Fitting a nanobody to a charged patch on gluconokinase

A surface crowded with charges is awkward to bind, because each polar group that leaves water needs a suitable new partner. This site on gluconokinase from Pseudomonadota mixes acidic side chains with arginines, and spreads its few oily residues between helices and a loop. A nanobody has to match the charges while fitting both shapes.

Target sequence: MAAPFWLVMGVSGSGKSTVARALAEHLGGAFIEGDDYHPRRNIELMSQGKALADADRWPWLAAVAEAATRVDTRPVVIACSALKRGYRDLLRERLPGLRVLFLQAGPDLLHARLDARRDHFMKAGLLRSQFADLEPPVGEAGVDVLDVSRPLPAVVEAALRIAG

Starting nanobody: QVQLVESGGGLVQAGGSLRLSCAASERTFIFLVEGWFRQAPGKEREFVAAINLNGDSTDYADSVKGRFTISRDNNKNTISLQMNSLKPEDTAVYYCAATRSLTEYRDPGRYSHWGQGTQVTVSS

Predicted starting complex, target first:
Amino acid sequence: MAAPFWLVMGVSGSGKSTVARALAEHLGGAFIEGDDYHPRRNIELMSQGKALADADRWPWLAAVAEAATRVDTRPVVIACSALKRGYRDLLRERLPGLRVLFLQAGPDLLHARLDARRDHFMKAGLLRSQFADLEPPVGEAGVDVLDVSRPLPAVVEAALRIAG
Amino acid sequence: QVQLVESGGGLVQAGGSLRLSCAASERTFIFLVEGWFRQAPGKEREFVAAINLNGDSTDYADSVKGRFTISRDNNKNTISLQMNSLKPEDTAVYYCAATRSLTEYRDPGRYSHWGQGTQVTVSS
Repeated sequence: MAAPFWLVMGVSGSGKSTVARALAEHLGGAFIEGDDYHPRRNIELMSQGKALADADRWPWLAAVAEAATRVDTRPVVIACSALKRGYRDLLRERLPGLRVLFLQAGPDLLHARLDARRDHFMKAGLLRSQFADLEPPVGEAGVDVLDVSRPLPAVVEAALRIAG
Repeated sequence: QVQLVESGGGLVQAGGSLRLSCAASERTFIFLVEGWFRQAPGKEREFVAAINLNGDSTDYADSVKGRFTISRDNNKNTISLQMNSLKPEDTAVYYCAATRSLTEYRDPGRYSHWGQGTQVTVSS
């Protein structure tokens, strides 16, 4: 009954890492930060404010999945944007039993949040490209949706209730 | 397999200056944000300064703004922290750190790589 893998997905600024860390702690599992697995090429593109294409993301997503399978502790909770269905399907193939939490927010809310925060170097063009890439996972199996219009602690509490 | 190694710490009188350096052992792994944190005895590790890979964006903790300057030299694969007008409350172990995230860079939990730290002691 307990899911062996969780994916916390959404665009940058949605709170993926905070929610994923809290969920891993609550469930006695391990946390994986998807951003840690970007190859050098992706880092160079992002440093220039350039959006990543699908070809840039496939090696990254494969590395994230591999890292998750190598962890002995269960569950493994992954923070990863995973914006397109094909990306999530790759993760589902590699990580049997994967459950997904989608942190849903509109672009205006996330732009305002990033503008109010002082601890990011995220350029607006990168956020816009993420929304353009986003294929919301509505209707996909094993997906729960969390509205991040609420304060982040309330979103964390909702995630913990979903996980039980 | 990138190692971060700090240098330049030491003992200095209040009002003095120090320059810390952080060298990365290899440039095959690059990061989006690099920064400095510090930890005084009995306190939590706190954010000091951050710089992006291009060097065109920086940020500072309020307590050091105007006194400390973070910079980078990609030819030498180093970042530096120039610390001026030092105060006894700047006494701490200073750590350099690096992350592949553009967000939440003031949170030490976002950083995947850390140096061992260098002691800075500011006497009255």

All structures and binding effects here were computed, and none was measured. Residues are numbered sequentially along each chain, without an antibody numbering scheme. Each design was made from the best one so far, called the template.

At the start, the nanobody's Ile30 and Leu32, in CDR1, lay along the target helix spanning Arg40 to Ser47. Its Val33, Ala50, Asn52, Ser57, Leu102 and Tyr105 gathered around Phe121 in the target loop, while CDR3 also reached the target's acidic Glu33, Asp35 and Asp36.

Introducing p.Ala50Val/p.Leu53Trp into CDR2 sharply lowered the binder's predicted affinity. Ala50 had rested against target Phe121 and Leu53 against target Ser47, but the mutant could not be placed reliably on the target. Both side chains grew, so crowding is plausible, though neither mutation can be blamed alone. The starting design remained the template.

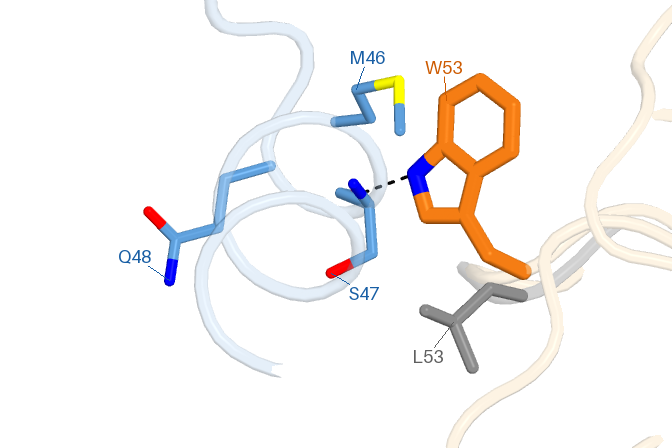
The p.Leu53Trp mutation near target Met46, Ser47 and Gln48, with the old side chain gray, the new one orange and target residues blue. Throughout, dashed lines are the polar contacts of just the one model drawn; only those that persist from model to model count as bonds in the text.

With p.Tyr105Thr/p.Asp107Phe in CDR3, the design was likely on par with the template. Thr105 still touched target Phe121 but gave up the tyrosine's contacts with Arg118, Asp119 and His120. Phe107 found no lasting partner, whereas the aspartate had formed a salt bridge with target Arg21. Backbone pairing with the target loop fell away, and binder Ser101 gained a hydrogen bond to target Asp35, perhaps offsetting some losses. Neither mutation was kept.

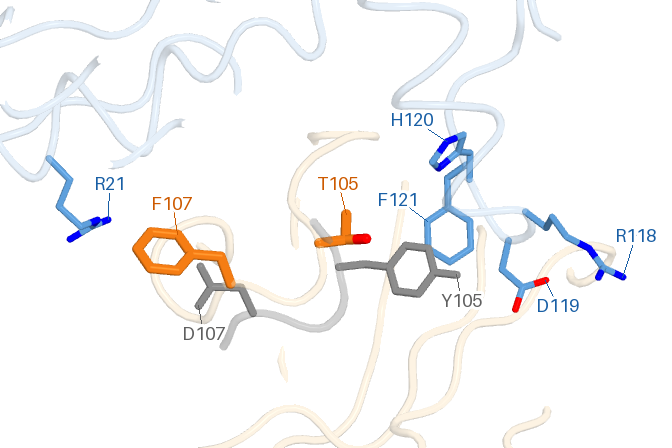
The p.Tyr105Thr/p.Asp107Phe pair with target Arg21 and Arg118 through Phe121.

The CDR3 pair p.Arg100Trp/p.Glu104Phe was predicted to render the binder far less potent at binding the target. Arg100 had hydrogen-bonded to the backbone of target Asp36 and His38, and Glu104 had formed a salt bridge with target Arg117. No convincing complex emerged, possibly because large, uncharged rings suited these polar surroundings poorly. The template stood.

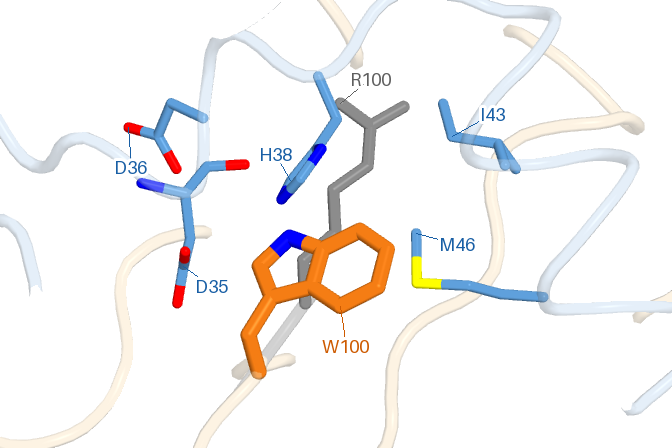
The p.Arg100Trp mutation among target Asp35, Asp36, His38, Ile43 and Met46.

Introducing p.Arg100Lys/p.Gly109Phe into CDR3 raised the modelled affinity. Lysine, also long and positive, preserved arginine's hydrogen bonds and its packing against target Asp36 and Ile43. Phe109 settled against target Arg21, which glycine had only grazed, and binder Ser101 gained a hydrogen bond to target Asp35. Aromatic rings often pack well against arginine, although the two mutations' effects were not separated. This design became the template.

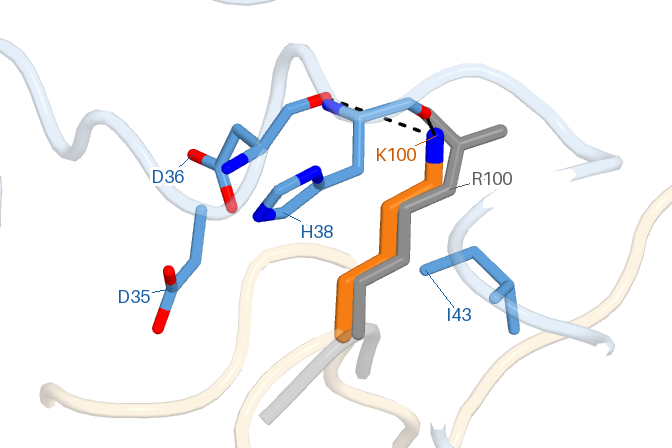
The p.Arg100Lys mutation beside target Asp35, Asp36, His38 and Ile43.

A design with p.Ile30Trp in CDR1 was likely a poorer binder than the template. Isoleucine had touched both Arg40 and Ile43 on the target helix, while tryptophan reached only Arg40. Binder Glu26 gained a salt bridge to that arginine and binder Phe29 met target Glu44, but these apparently did not repay the lost hydrophobic fit. Ile30 stayed.

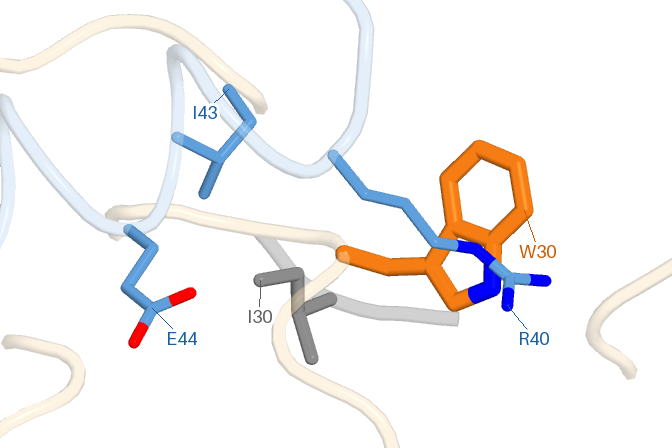
The p.Ile30Trp mutation with target Arg40, Ile43 and Glu44.

Combining p.Asn54Leu/p.Tyr105Pro, in CDR2 and CDR3, rendered the binder far less potent in the predictions. Leu54 leaned on target Ser47 where asparagine had hydrogen-bonded to its backbone. Pro105 lost contact with target His120 and the backbone hydrogen bond to Asp119. Proline has no amide hydrogen and restricts loop shape, which may have contributed. The pair was dropped.

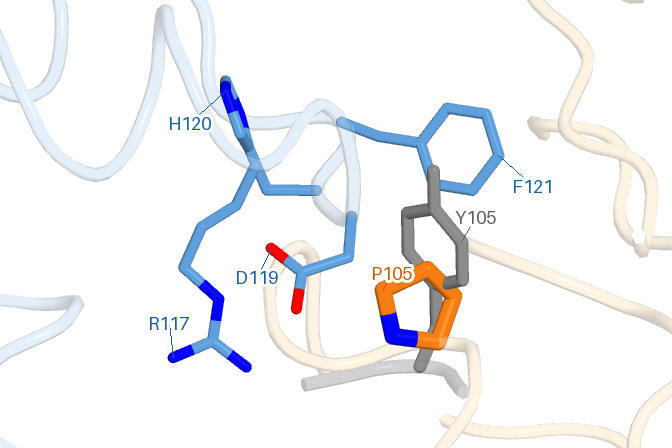
The p.Tyr105Pro mutation near target Arg117, Asp119, His120 and Phe121.

Introducing p.Tyr105Arg alone greatly lowered the expected affinity. The tyrosine had lain across target Asp119, His120 and Phe121, whereas the arginine variant had no dependable binding position. A long cation may be unwelcome beside a target loop already carrying Arg117 and Arg118. The template was unchanged.

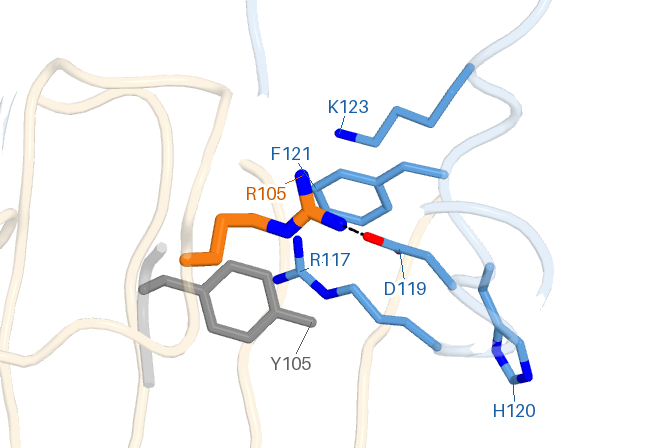
The p.Tyr105Arg mutation with target Arg117, Asp119, His120, Phe121 and Lys123.

With p.Thr28Ile/p.Ile30Leu in CDR1, the nanobody was predicted to be a much poorer binder than the template. The backbone of residue 28 lost its hydrogen bond to target Arg40. Leu30 still touched Arg40 but, like tryptophan before it, missed target Ile43, suggesting that this contact depends on shape as well as oiliness. Both mutations were discarded.

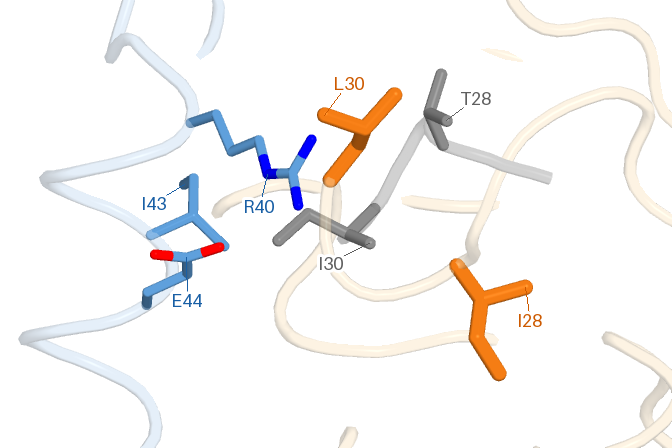
The p.Thr28Ile/p.Ile30Leu pair beside target Arg40, Ile43 and Glu44.

The pair p.Thr58Ser/p.Ser112Val, in CDR2 and CDR3, made computed binding far less potent and was also left behind. Thr58 had only brushed target Phe121, and Ser112 target Asp36, yet the mutant yielded no trustworthy complex. Such marginal contacts do not explain the result.

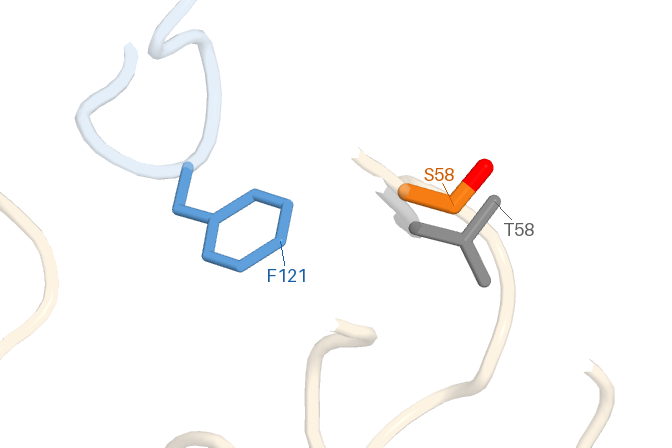
The p.Thr58Ser mutation near target Phe121.

Introducing p.Leu53Lys into CDR2 kept the predicted affinity about the same. Lysine rested against target Ser47 as leucine had, plausibly using the hydrocarbon part of its side chain. The template retained leucine.

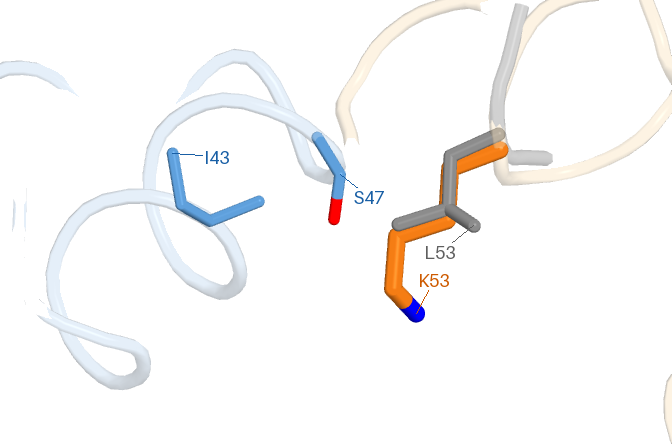
The p.Leu53Lys mutation with target Ile43 and Ser47.

Carrying p.Thr28Ile alone, the design was likely a far poorer binder than the template. The Thr28 backbone had hydrogen-bonded to target Arg40, and the mutant could not be positioned with confidence. This mutation could therefore account for the earlier CDR1 pair's decline. Perhaps threonine's small polar side chain helps set the loop's shape. Thr28 stayed.

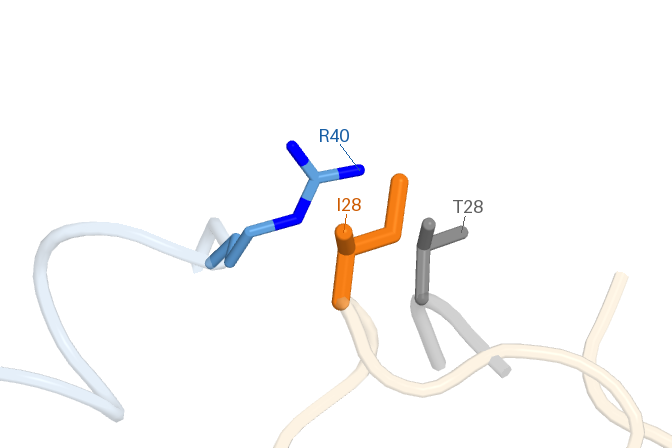
The p.Thr28Ile mutation beside target Arg40.

In CDR2, p.Asn54Pro rendered the binder more potent in the model. Proline packed against target Ser47 in place of asparagine's hydrogen bond, and binder Arg110 lost its salt bridge to target Asp35. The contacts alone do not explain the gain, but proline may have stiffened the loop in a useful shape. This design became the template.

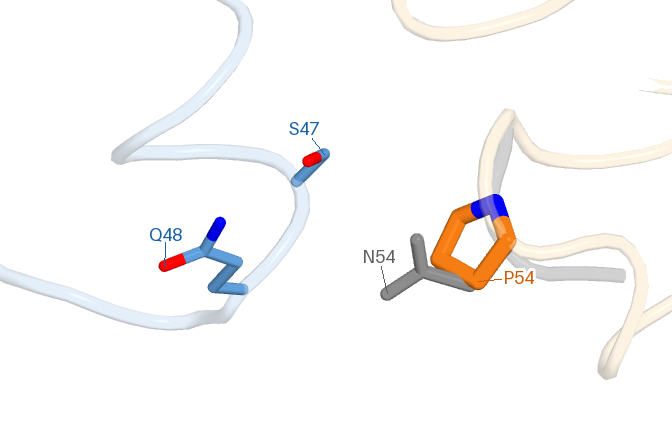
The p.Asn54Pro mutation near target Ser47 and Gln48.

Introducing p.Leu53Lys into this new template lowered its computed affinity. Lys53 again touched target Ser47, but the neighbouring Pro54 no longer did, although binder Arg110 regained its salt bridge to target Asp35. Since lysine had been neutral beside Asn54, its cost seems to depend on the proline next door. Leu53 was retained.

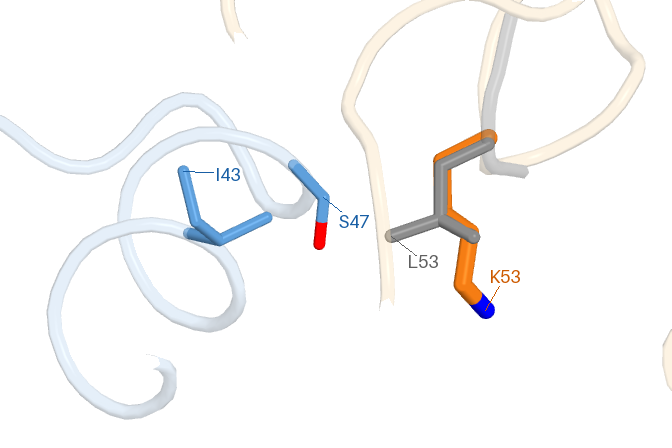
The p.Leu53Lys mutation alongside target Ile43 and Ser47.

With p.Phe29Val/p.Tyr105His, in CDR1 and CDR3, the design was predicted to be a better binder than the template. Residue 29 only skimmed target Arg40 before and after. His105 kept target Phe121 but released Arg118, Asp119 and His120, and binder Leu102 and Glu104 also stopped pairing with that loop's backbone. Instead, the Glu104 backbone made a different hydrogen bond to Asp119, binder Thr103 moved from target His120 to Met122, and binder Asp59 met His120. The smaller ring may have let CDR3 resettle, though neither mutation was tested alone. Both were carried forward.

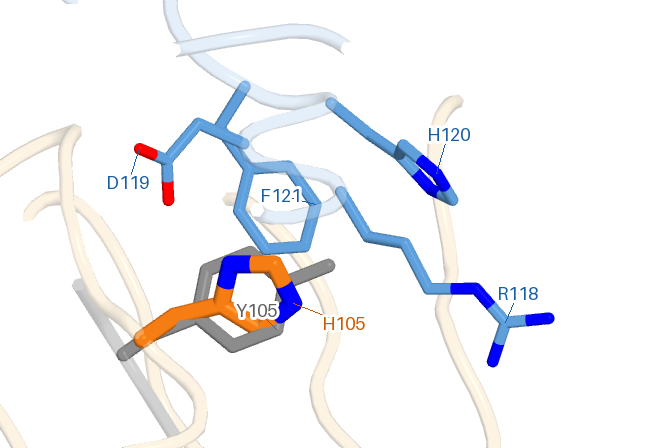
The p.Tyr105His mutation with target Arg118, Asp119, His120 and Phe121.

The CDR2 pair p.Ser57Phe/p.Asp59Leu rendered the binder less potent in the predictions. Phe57 added target His120 to serine's contact with Phe121, while Leu59 touched target Asp119 instead of His120. Binder Phe109 and Arg110 gained contacts with target Arg21 and Ser17, respectively, but binder Ala50 lost Phe121. Extra bulk may have disturbed the fit around that ring, and leucine is a poor partner for aspartate. The pair was not kept.

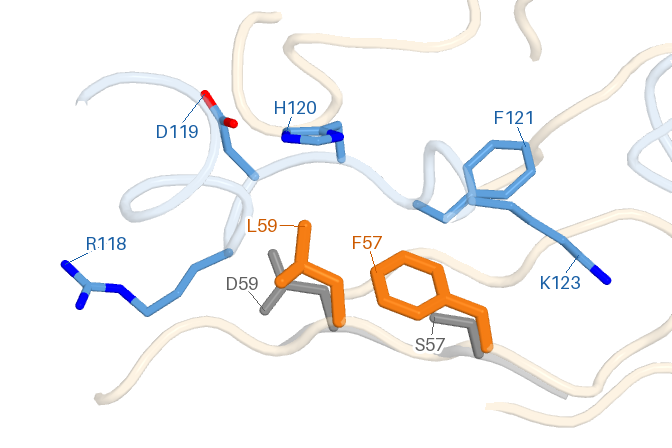
The p.Ser57Phe/p.Asp59Leu pair near target Arg118 through Phe121 and Lys123.

The best design overall carried p.Phe29Val/p.Asn54Pro/p.Arg100Lys/p.Tyr105His/p.Gly109Phe. It was predicted to bind far better than the starting nanobody, with a confidently modelled interface.

Final sequence: QVQLVESGGGLVQAGGSLRLSCAASERTVIFLVEGWFRQAPGKEREFVAAINLPGDSTDYADSVKGRFTISRDNNKNTISLQMNSLKPEDTAVYYCAATKSLTEHRDPFRYSHWGQGTQVTVSS

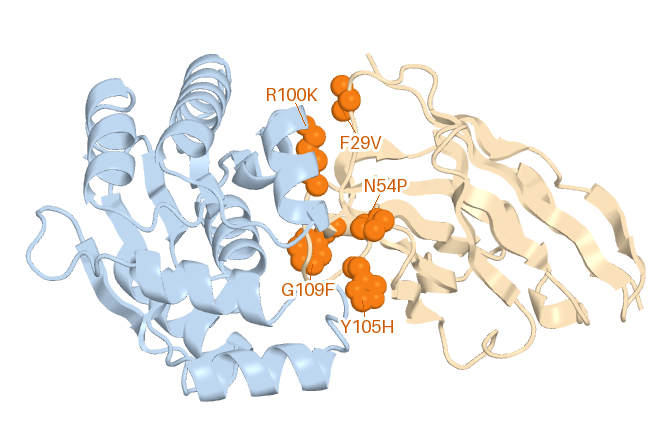
The whole final complex, with the target pale blue, the binder pale orange and side chains that differ from the start as orange spheres.

Along the target helix, the predictions favor aliphatic side chains at binder positions 30, 32 and 53, with threonine at 28 and proline at 54. At the acidic patch they favor long, positive side chains such as binder Lys100 and Arg110, supported by the hydroxyl of Ser101, with a ring at 109 against target Arg21. Around target Phe121 they favor a cradle of modestly sized binder residues: Val33, Ala50, Asn52, Ser57, Leu102 and His105. The choices at 100, 105 and 109 arrived in paired mutations, so their individual value remains uncertain.

The predictions argue most directly against giving the binder isoleucine at 28, tryptophan at 30, arginine at 105, or lysine at 53 beside Pro54. Paired mutations also caution against proline at 105, added bulk around target Phe121, and aromatic replacements for the binder's charges at 100 and 104.